# Reading the interface of a minibinder against a Clostridium DUF402 protein

The target, a DUF402 domain-containing protein from Clostridium: MIKRKWLNRDEVKTILEKEVIIKYRNDEFFTGYVSILDLKKVEKTTIVNICGKDRCVLKDGHKWVQWLPKGEKYSVIAIYDENKYLTEWYVDILKNQGTEENGMPYYDDLFLDVVIFRDGSMILLDEDELLEALNNKEITREEYDLAYEEGKKILNRFRDNIDKEVKYTEEMVSYIEK

The starting minibinder, 63 residues long: DVIRKDEMTPDEQRFVLRMAHIVALRGGDDEISEAAREFIEKLQEGRLTREEFQAARDFVRRQ

In silico complex, binder last:
């Protein structure tokens, strides 16, 4: 089932206290919504071992740097840990995006996700969910093919030059925190 | 019987990561989110069994 997500992340109940900045950026670098969430208190620290390393995906003091490029089919959460190190990019592939009546940006998740860790490890998630959605006619064949096309572009982009993506993320932080 | 982190296949690691992100980024009160919280809690505490791992995979697949 397709899930709607909002940039303020109020639907995420494991975040107990947060501070939220959301801006619309429109310049030569980027057009779309950009955001920082400072996670003040979370329900429980979440750490899992992936590709031989412990990865902390939720903890007090994490900062989520988000961008939702206008007209594109992906959304990014870049995670900075409590020591201010960038550790992960989480990329959702989207069916569509929009703005609620109250101005809150949202997107509808198209199942497929790309996870990139700072050390260069990359994982494509939820391929089975995407295929099942196609088989159940919850998505069209065009949407299924789009999801893989976007996922592949994201994987190639990070594989080609992860240091460029770090600089891109830092530029977003600089813009949002001004 | 308890899952060892050095014995997980790449496919099992993808499932663990999926469950971790359900907790972190979905974080709801629905059945999948509750299952993910329980799964991750047991895994972090070193008490998740292979049977429980497979049951969680089967549950999520049915959703």

The site centres on hydrophobic target strands carrying Val48, Ile50, Val57, Trp64, Tyr90, Val115, Phe117, Ile123 and Leu125. Beside them lie the target's acidic Asp126, Asp128 and Glu129, and its loops around Thr14 and Lys44. The binder lays helix 1 across the strands, while helix 2 adds polar contacts. Every structure and outcome here is computed, so statements about binding describe how good the modelled interface looks, without support from experiment.

Each variant is made from the best design so far, called the incumbent.

## Helix 1 on the strands

The first variant puts tyrosine in place of Arg14, which rests on target Ile123 and Leu125, and asparagine in place of Ile40, which grazes target Thr46 and Val48. The pair is predicted to diminish binding greatly. Tyr14 keeps the old contacts and adds a hydrogen bond to the target's Asp126 backbone, so the interface offers little explanation. Asparagine, a poor helix former, may unsettle helix 2.

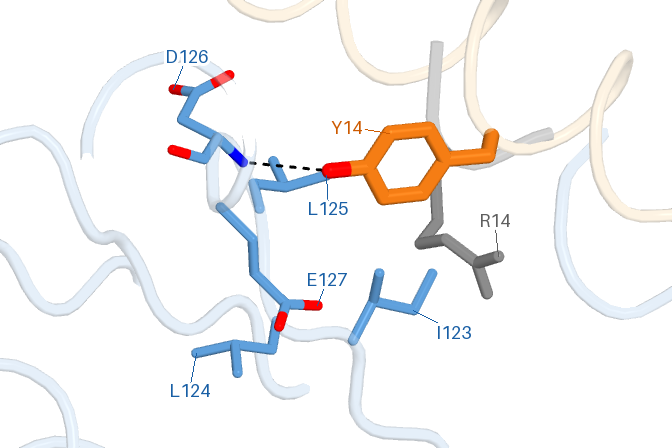
Tyrosine (orange) in place of Arg14 (gray), with target residues Ile123 through Glu127 in blue. The close-ups each come from a single predicted structure, whose polar contacts are dashed; a bond that most other predictions lack is treated as absent in the text.

Next come leucine in place of Arg18, methionine in place of Leu25 and aspartate in place of Glu45. Arg18 forms salt bridges with target Asp126, Asp128 and Glu129, Leu25 lies against target Trp64 and Tyr90, and Glu45 brushes target Lys44. Predicted binding is sharply diminished. Met25 extends to target Ile77 and Ile79, but Leu18 cannot pair with the acids, which plausibly outweighs that gain.

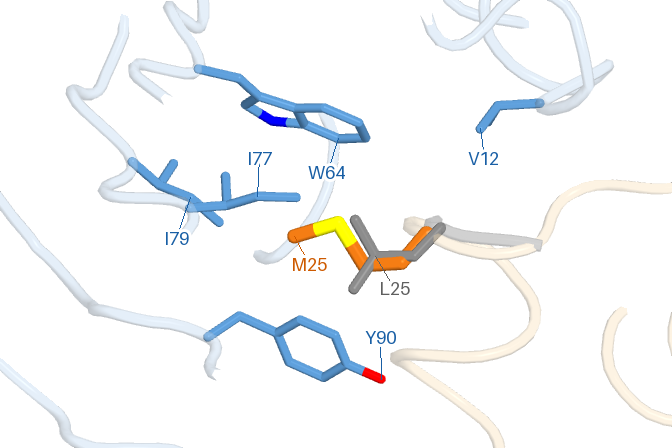
Methionine in place of Leu25, near target Trp64, Ile77, Ile79 and Tyr90.

Another variant has isoleucine in place of Ala24, which nestles against target Val57 and Leu58, and tryptophan in place of Arg26, which sits near the like-charged target Lys3. This is predicted to diminish binding substantially. Ile24 trades target Leu58 for Trp64, Trp26 leans on target Lys3 and Lys5, and binder His21 loses its hydrogen bond to target Glu88. The extra bulk may shift the helix.

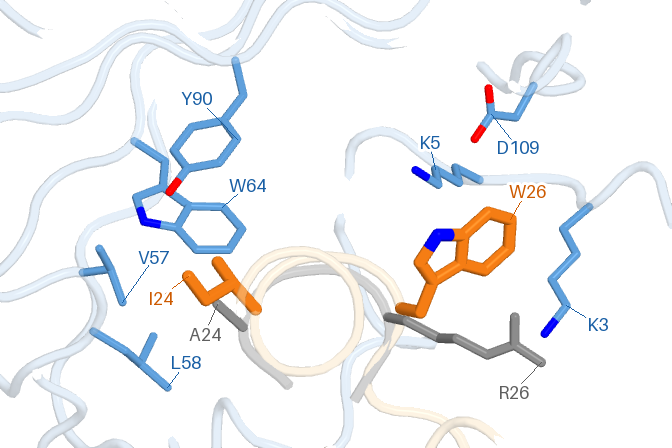
Isoleucine in place of Ala24 and tryptophan in place of Arg26, with target Lys3, Lys5, Val57 and Trp64.

Leucine in place of binder Lys5, a neighbour of target Asn49, comes with valine in place of Leu25, beside target Trp64 and Tyr90. The swaps are predicted to diminish binding by a wide margin. Both positions keep their partners, but binder His21 loses target Val57, Glu88 and Val115. Perhaps the shorter valine changes how the helix seats.

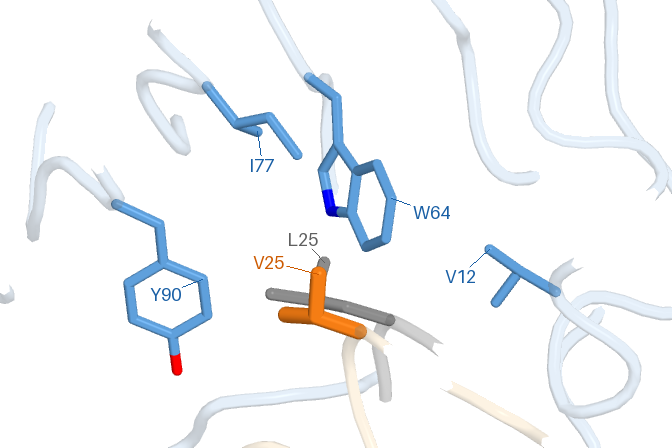
Valine in place of Leu25, with target Val12, Trp64, Ile77 and Tyr90.

## The acidic patch and its neighbours

Lysine goes in place of both Arg18, partner of the target's acidic patch, and His21, which touches target Val57, Tyr90 and Val115 and hydrogen-bonds to Glu88. Together they are predicted to boost binding, and this variant becomes the incumbent. Lys18 pairs with target Asp126 and Glu129. Lys21 stays against target Tyr90 and forms salt bridges with Asp92 and Asp113, despite the nearby target Lys5. A flexible polar side chain may suit position 21, though neither swap can be credited alone.

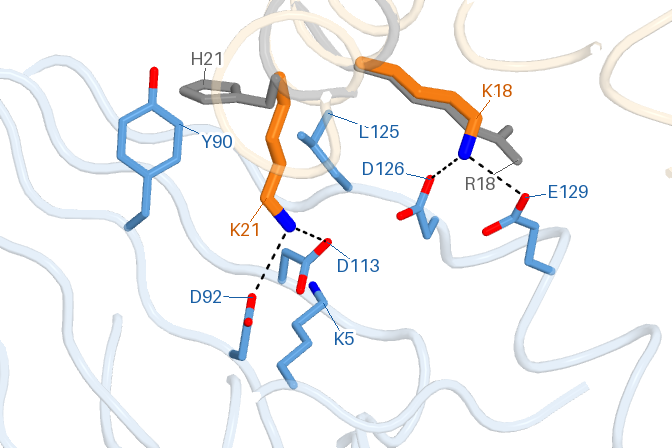
Lysines in place of Arg18 and His21, with target Tyr90, Asp92, Asp113, Asp126 and Glu129.

The next variant carries threonine in place of Val16, arginine in place of Lys18 and isoleucine in place of Glu41. Val16 covers target Val48 and Ile50, Lys18 pairs with target Asp126 and Glu129, and Glu41 with target Lys44. The combination is predicted to diminish binding. Arg18 regains target Asp128, but Ile41 gives up its salt bridge and Thr16 brings a hydroxyl to a hydrophobic surface. Either could account for the loss.

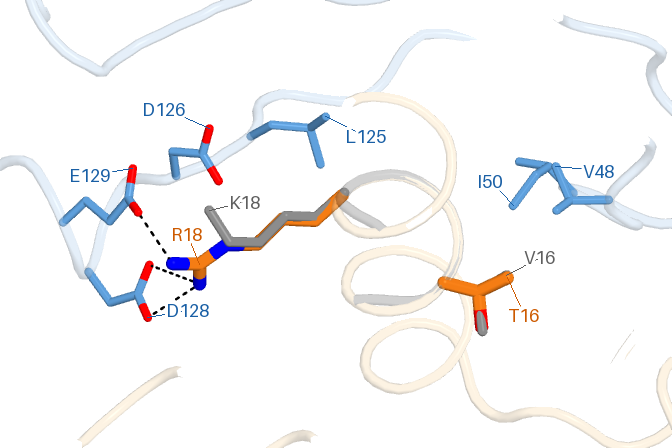
Arginine in place of Lys18 and threonine in place of Val16, with target Val48, Ile50, Asp126, Asp128 and Glu129.

Now glutamate stands in place of both Gln13, which hydrogen-bonds to the target's Cys51 backbone, and Lys21, the partner of target Asp92 and Asp113. Predicted binding is essentially unchanged, and the incumbent stays. Glu13 keeps the hydrogen bond and adds target Ile50, while Glu21 remains on target Tyr90, close to the like-charged Asp113. The Lys21 salt bridges may therefore be dispensable, unless Glu13 compensates.

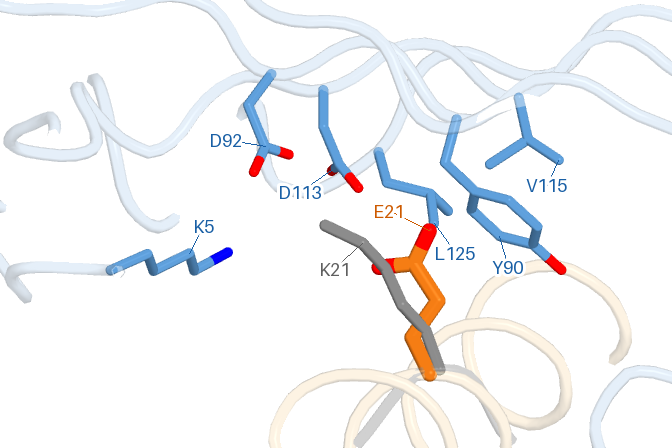
Glutamate in place of Lys21, near target Lys5, Tyr90, Asp92 and Asp113.

## Around target Trp64 and Tyr90

Here the swaps are isoleucine in place of Leu25, glutamate in place of Asp29 and lysine in place of Arg37. In the incumbent, Leu25 meets target Trp64, Ile77 and Tyr90, Asp29 skims target Lys13, and Arg37 pairs with target Glu43. Binding is predicted to hold steady, and the swaps are not kept. Ile25 loses target Ile77, Glu29 settles against target Lys13, and Lys37 preserves the salt bridge. Each swap retains its chemical class, which probably explains the tolerance.

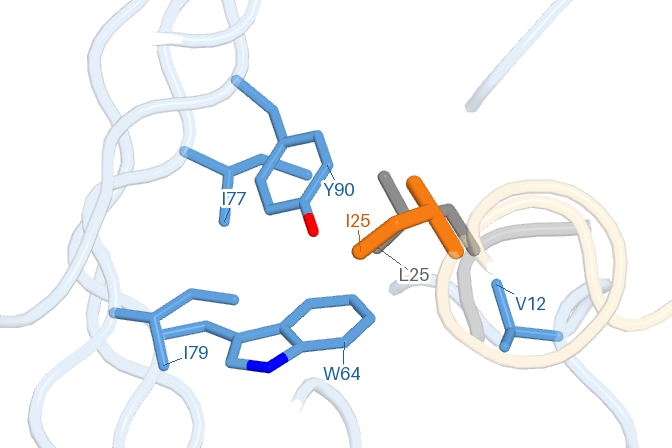
Isoleucine in place of Leu25, with target Trp64, Ile77, Ile79 and Tyr90.

Tryptophan in place of Lys21, which contacts target Tyr90, Asp92 and Asp113, is combined with phenylalanine in place of Ala24, which faces target Val57 and Leu58. This is predicted to diminish binding severely. The binder cannot be placed reliably, so there are no new contacts to interpret. Large rings one helical turn apart may simply not fit.

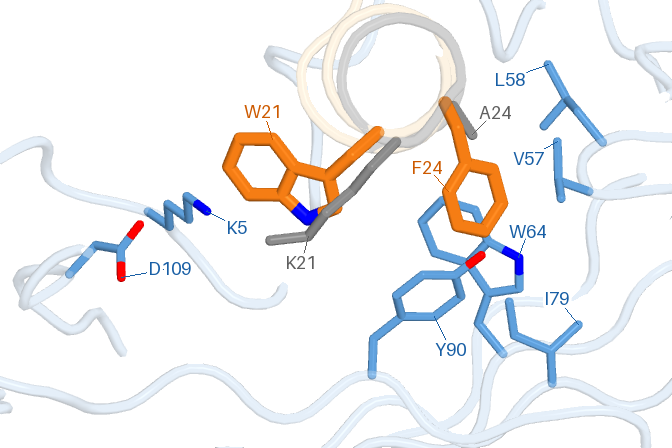
Tryptophan in place of Lys21 and phenylalanine in place of Ala24, with target Val57, Leu58, Trp64 and Tyr90.

## Along the target's Val48 strand

This variant has histidine in place of Lys18, lysine in place of Arg26 and glutamate in place of Gln44. Lys18 bridges to target Asp126 and Glu129, Arg26 lies near target Lys3, and Gln44 rests on target Ile47. Modelled binding is diminished. His18 makes only a hydrogen bond to target Asp126. Lys26 and Glu44 bond to the target backbone at Lys13 and Asn49 respectively, but Glu44 also approaches target Asp54. Poorer charge matching is a likely cause.

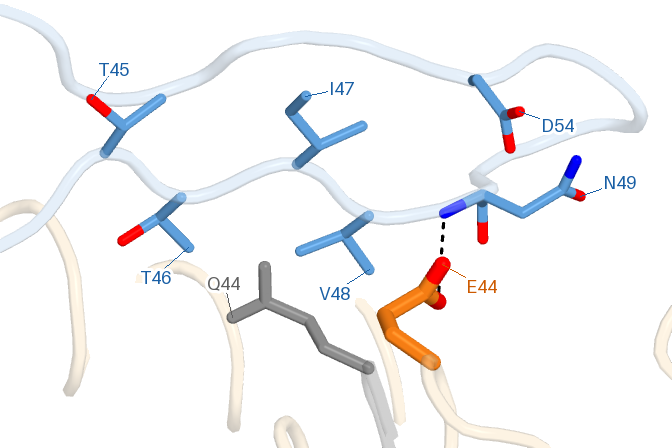
Glutamate in place of Gln44, beside target Ile47, Val48, Asn49 and Asp54.

Arginine in place of Lys18, at the acidic patch, now accompanies aspartate in place of Ala20, which sits on target Val48, and asparagine in place of Gln63, which just reaches target Met1. The set is predicted to diminish binding heavily. Arg18 again adds target Asp128, Asn63 has no lasting contact, and Asp20 hydrogen-bonds to target Thr46 while still facing Val48. Burying that carboxylate is the likeliest penalty.

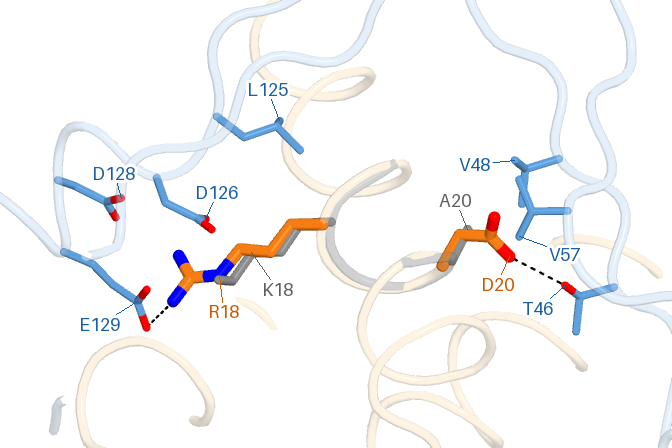
Arginine in place of Lys18 and aspartate in place of Ala20, with target Thr46, Val48, Asp126 and Glu129.

## The hydrophobic centre

Isoleucine in place of Leu17 arrives with glutamine in place of both Asp29 and Arg37. Leu17 sits among target Ile50, Val115, Phe117, Ile123 and Leu125, Asp29 grazes target Lys13, and Arg37 pairs with target Glu43. Predicted binding diminishes steeply. Ile17 misses target Val115 and Phe117, binder Val16 loses target Val48 and Ile50, and neither glutamine makes a firm contact. Branching near the backbone may fit this pocket poorly, and the lost salt bridge could add to the cost.

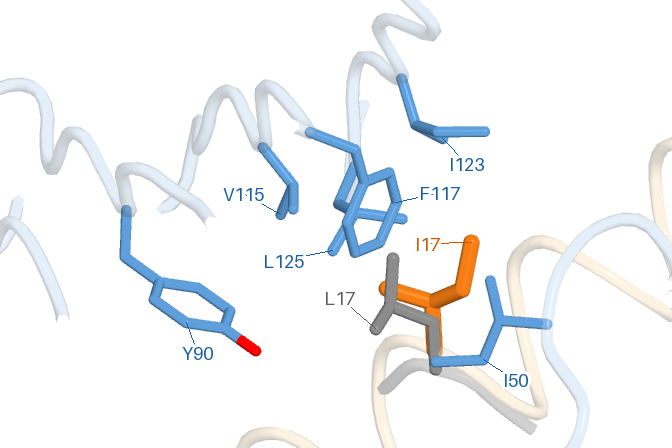
Isoleucine in place of Leu17, among target Ile50, Val115, Phe117, Ile123 and Leu125.

Consider glutamine in place of binder Lys5, phenylalanine in place of Leu25 and aspartate in place of Glu41. That lysine touches target Asn49, Leu25 meets target Trp64, Ile77 and Tyr90, and Glu41 pairs with target Lys44. The variant is predicted to boost binding and takes over as incumbent. Gln5 adds a hydrogen bond to the target's Asn49 backbone, Phe25 adds target Val57 to leucine's contacts, and Asp41 keeps the salt bridge. The ring plausibly fills this aromatic pocket better, although the other swaps may share the credit.

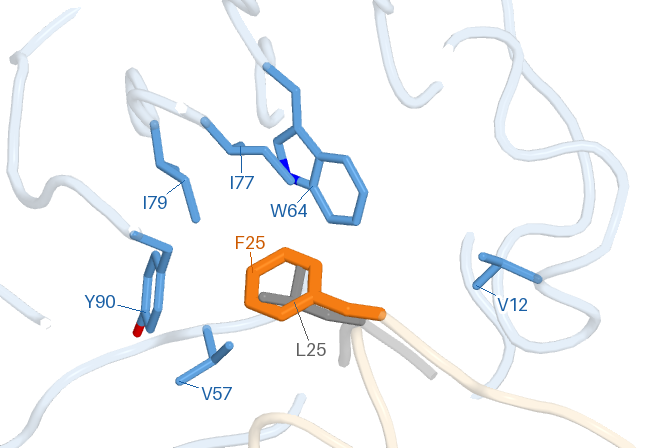
Phenylalanine in place of Leu25, with target Val57, Trp64, Ile77 and Tyr90.

Proline in place of Ala20, over target Val48, is paired with tyrosine in place of Asp41, the partner of target Lys44. These swaps are predicted to diminish binding greatly. Pro20 adds target Val57, and Tyr41 trades the salt bridge for a hydrogen bond to target Glu43. Binder Gln13 and Arg14 lose their hold on target Cys51, Ile123 and Leu125, suggesting that proline distorts helix 1.

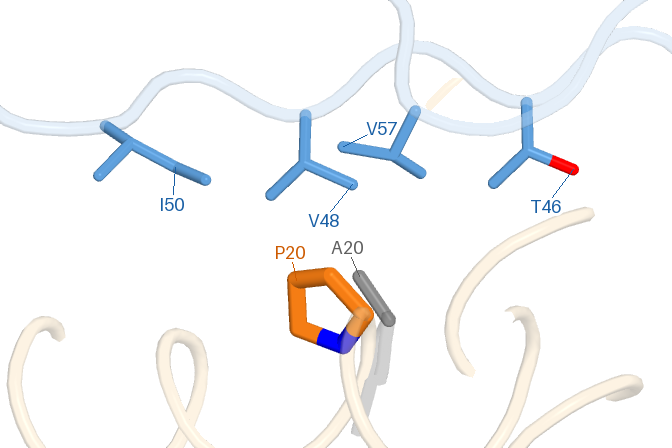
Proline in place of Ala20, near target Thr46, Val48, Ile50 and Val57.

Phenylalanine goes in place of both Gln5, bonded to target Asn49, and Leu17, in the pocket around target Val115. With them comes leucine in place of Gln44, which bonds to the target backbone at Thr45 and Ile47. Expected binding is strongly diminished. Phe17 keeps the pocket contacts and adds target Tyr90, but Phe5 and Leu44 cannot make the glutamines' hydrogen bonds. Binder Gln13 and Val23 lose theirs too, perhaps because Phe17 displaces the helix.

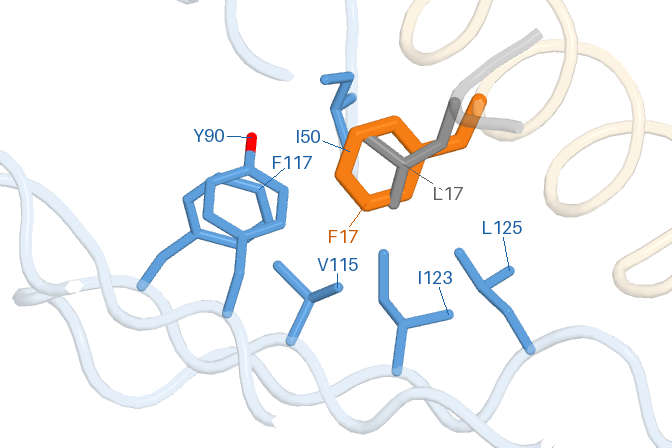
Phenylalanine in place of Leu17, among target Ile50, Tyr90, Val115 and Phe117.

## The end of helix 1 and the target loops

Tyrosine in place of Val23, whose backbone bonds to target Thr14, comes with lysine in place of Arg61, which pairs with target Asp128. Predicted binding stays about level, so the incumbent remains. Tyr23 spreads over target Thr14, Glu43, Lys44, Thr46 and Leu58, while Lys61 loses steady contact and binder Gly27 loses its bond to target Thr14. Gains and losses may cancel.

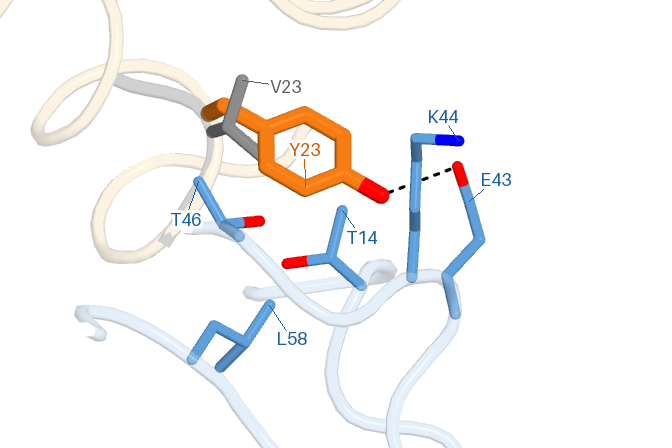
Tyrosine in place of Val23, with target Thr14, Glu43, Lys44, Thr46 and Leu58.

Another variant puts methionine in place of Ala20, tyrosine in place of Phe25 and arginine in place of Gly27. Ala20 touches target Val48, Phe25 occupies the aromatic pocket, and Gly27 bonds backbone to backbone with target Lys13 and Thr14. This is predicted to diminish binding. Met20 adds target Val57, Tyr25 retains only target Trp64, and Arg27 turns to target Lys3, Arg4 and Glu11. The pocket may disfavor a hydroxyl, and the loop may need glycine's flexibility.

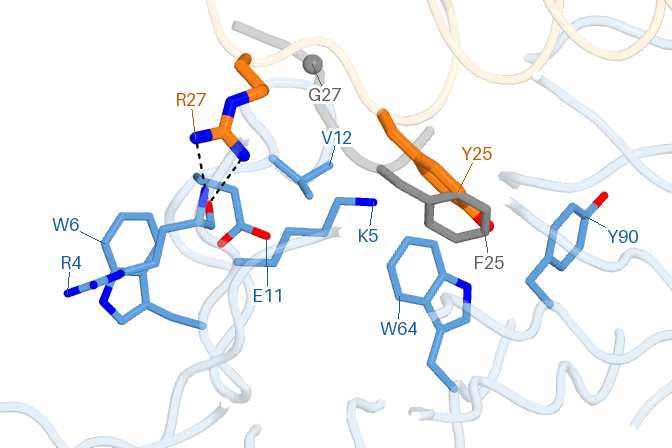
Tyrosine in place of Phe25 and arginine in place of Gly27, with target Arg4, Glu11, Trp64 and Tyr90.

Take phenylalanine in place of Arg26, asparagine in place of Asp29 and lysine in place of Gln44. Arg26 and Asp29 only brush the target loop around Lys13, whereas Gln44 bonds to target Thr45 and Ile47. The swaps are predicted to diminish binding sharply. Phe26 meets target Lys5, Asn29 has no stable partner, and binder Lys44 merely grazes target Thr45. Binder Glu45 also loses its salt bridge to target Lys44, so a loosened helix 2 is a reasonable suspect.

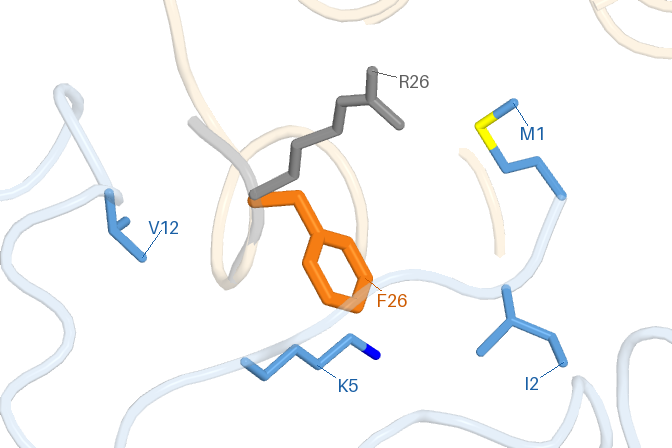
Phenylalanine in place of Arg26, near target Met1, Ile2, Lys5 and Val12.

## What the target wants

The best design overall is: DVIRQDEMTPDEQRFVLKMAKIVAFRGGDDEISEAAREFIDKLQEGRLTREEFQAARDFVRRQ

It carries Gln5, Lys18, Lys21, Phe25 and Asp41, which together are predicted to boost binding greatly over the start, with a confidently modelled interface.

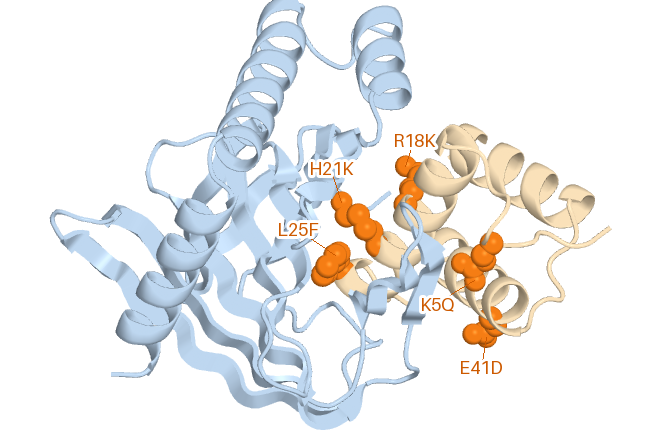
The whole final complex, with the target pale blue, the binder pale orange and the side chains that differ from the start as orange spheres.

The predictions favor a closely fitted hydrophobic face on binder helix 1: Leu17 in the pocket around target Val115 and Phe117, Phe25 against target Trp64 and Tyr90, and compact Val16, Ala20 and Ala24 over the strands. Binder position 18 appears to want a positive charge for the acidic patch, while position 21 accepts a flexible side chain of either charge in the variants tried.

At the edges, they favor binder glutamines at 5 and 44 and glutamine or glutamate at 13 for bonding to the target backbone, along with Gly27 beside the target's Thr14 loop. They also favor a basic residue at binder position 37 for target Glu43 and an acidic one at 41 for target Lys44.

Because the swaps come in groups, the cautions are inferences. The predictions argue against charge or proline at binder position 20, bulk at 24, a reshaped side chain at 17, and trading polar partnerships for extra hydrophobic contact.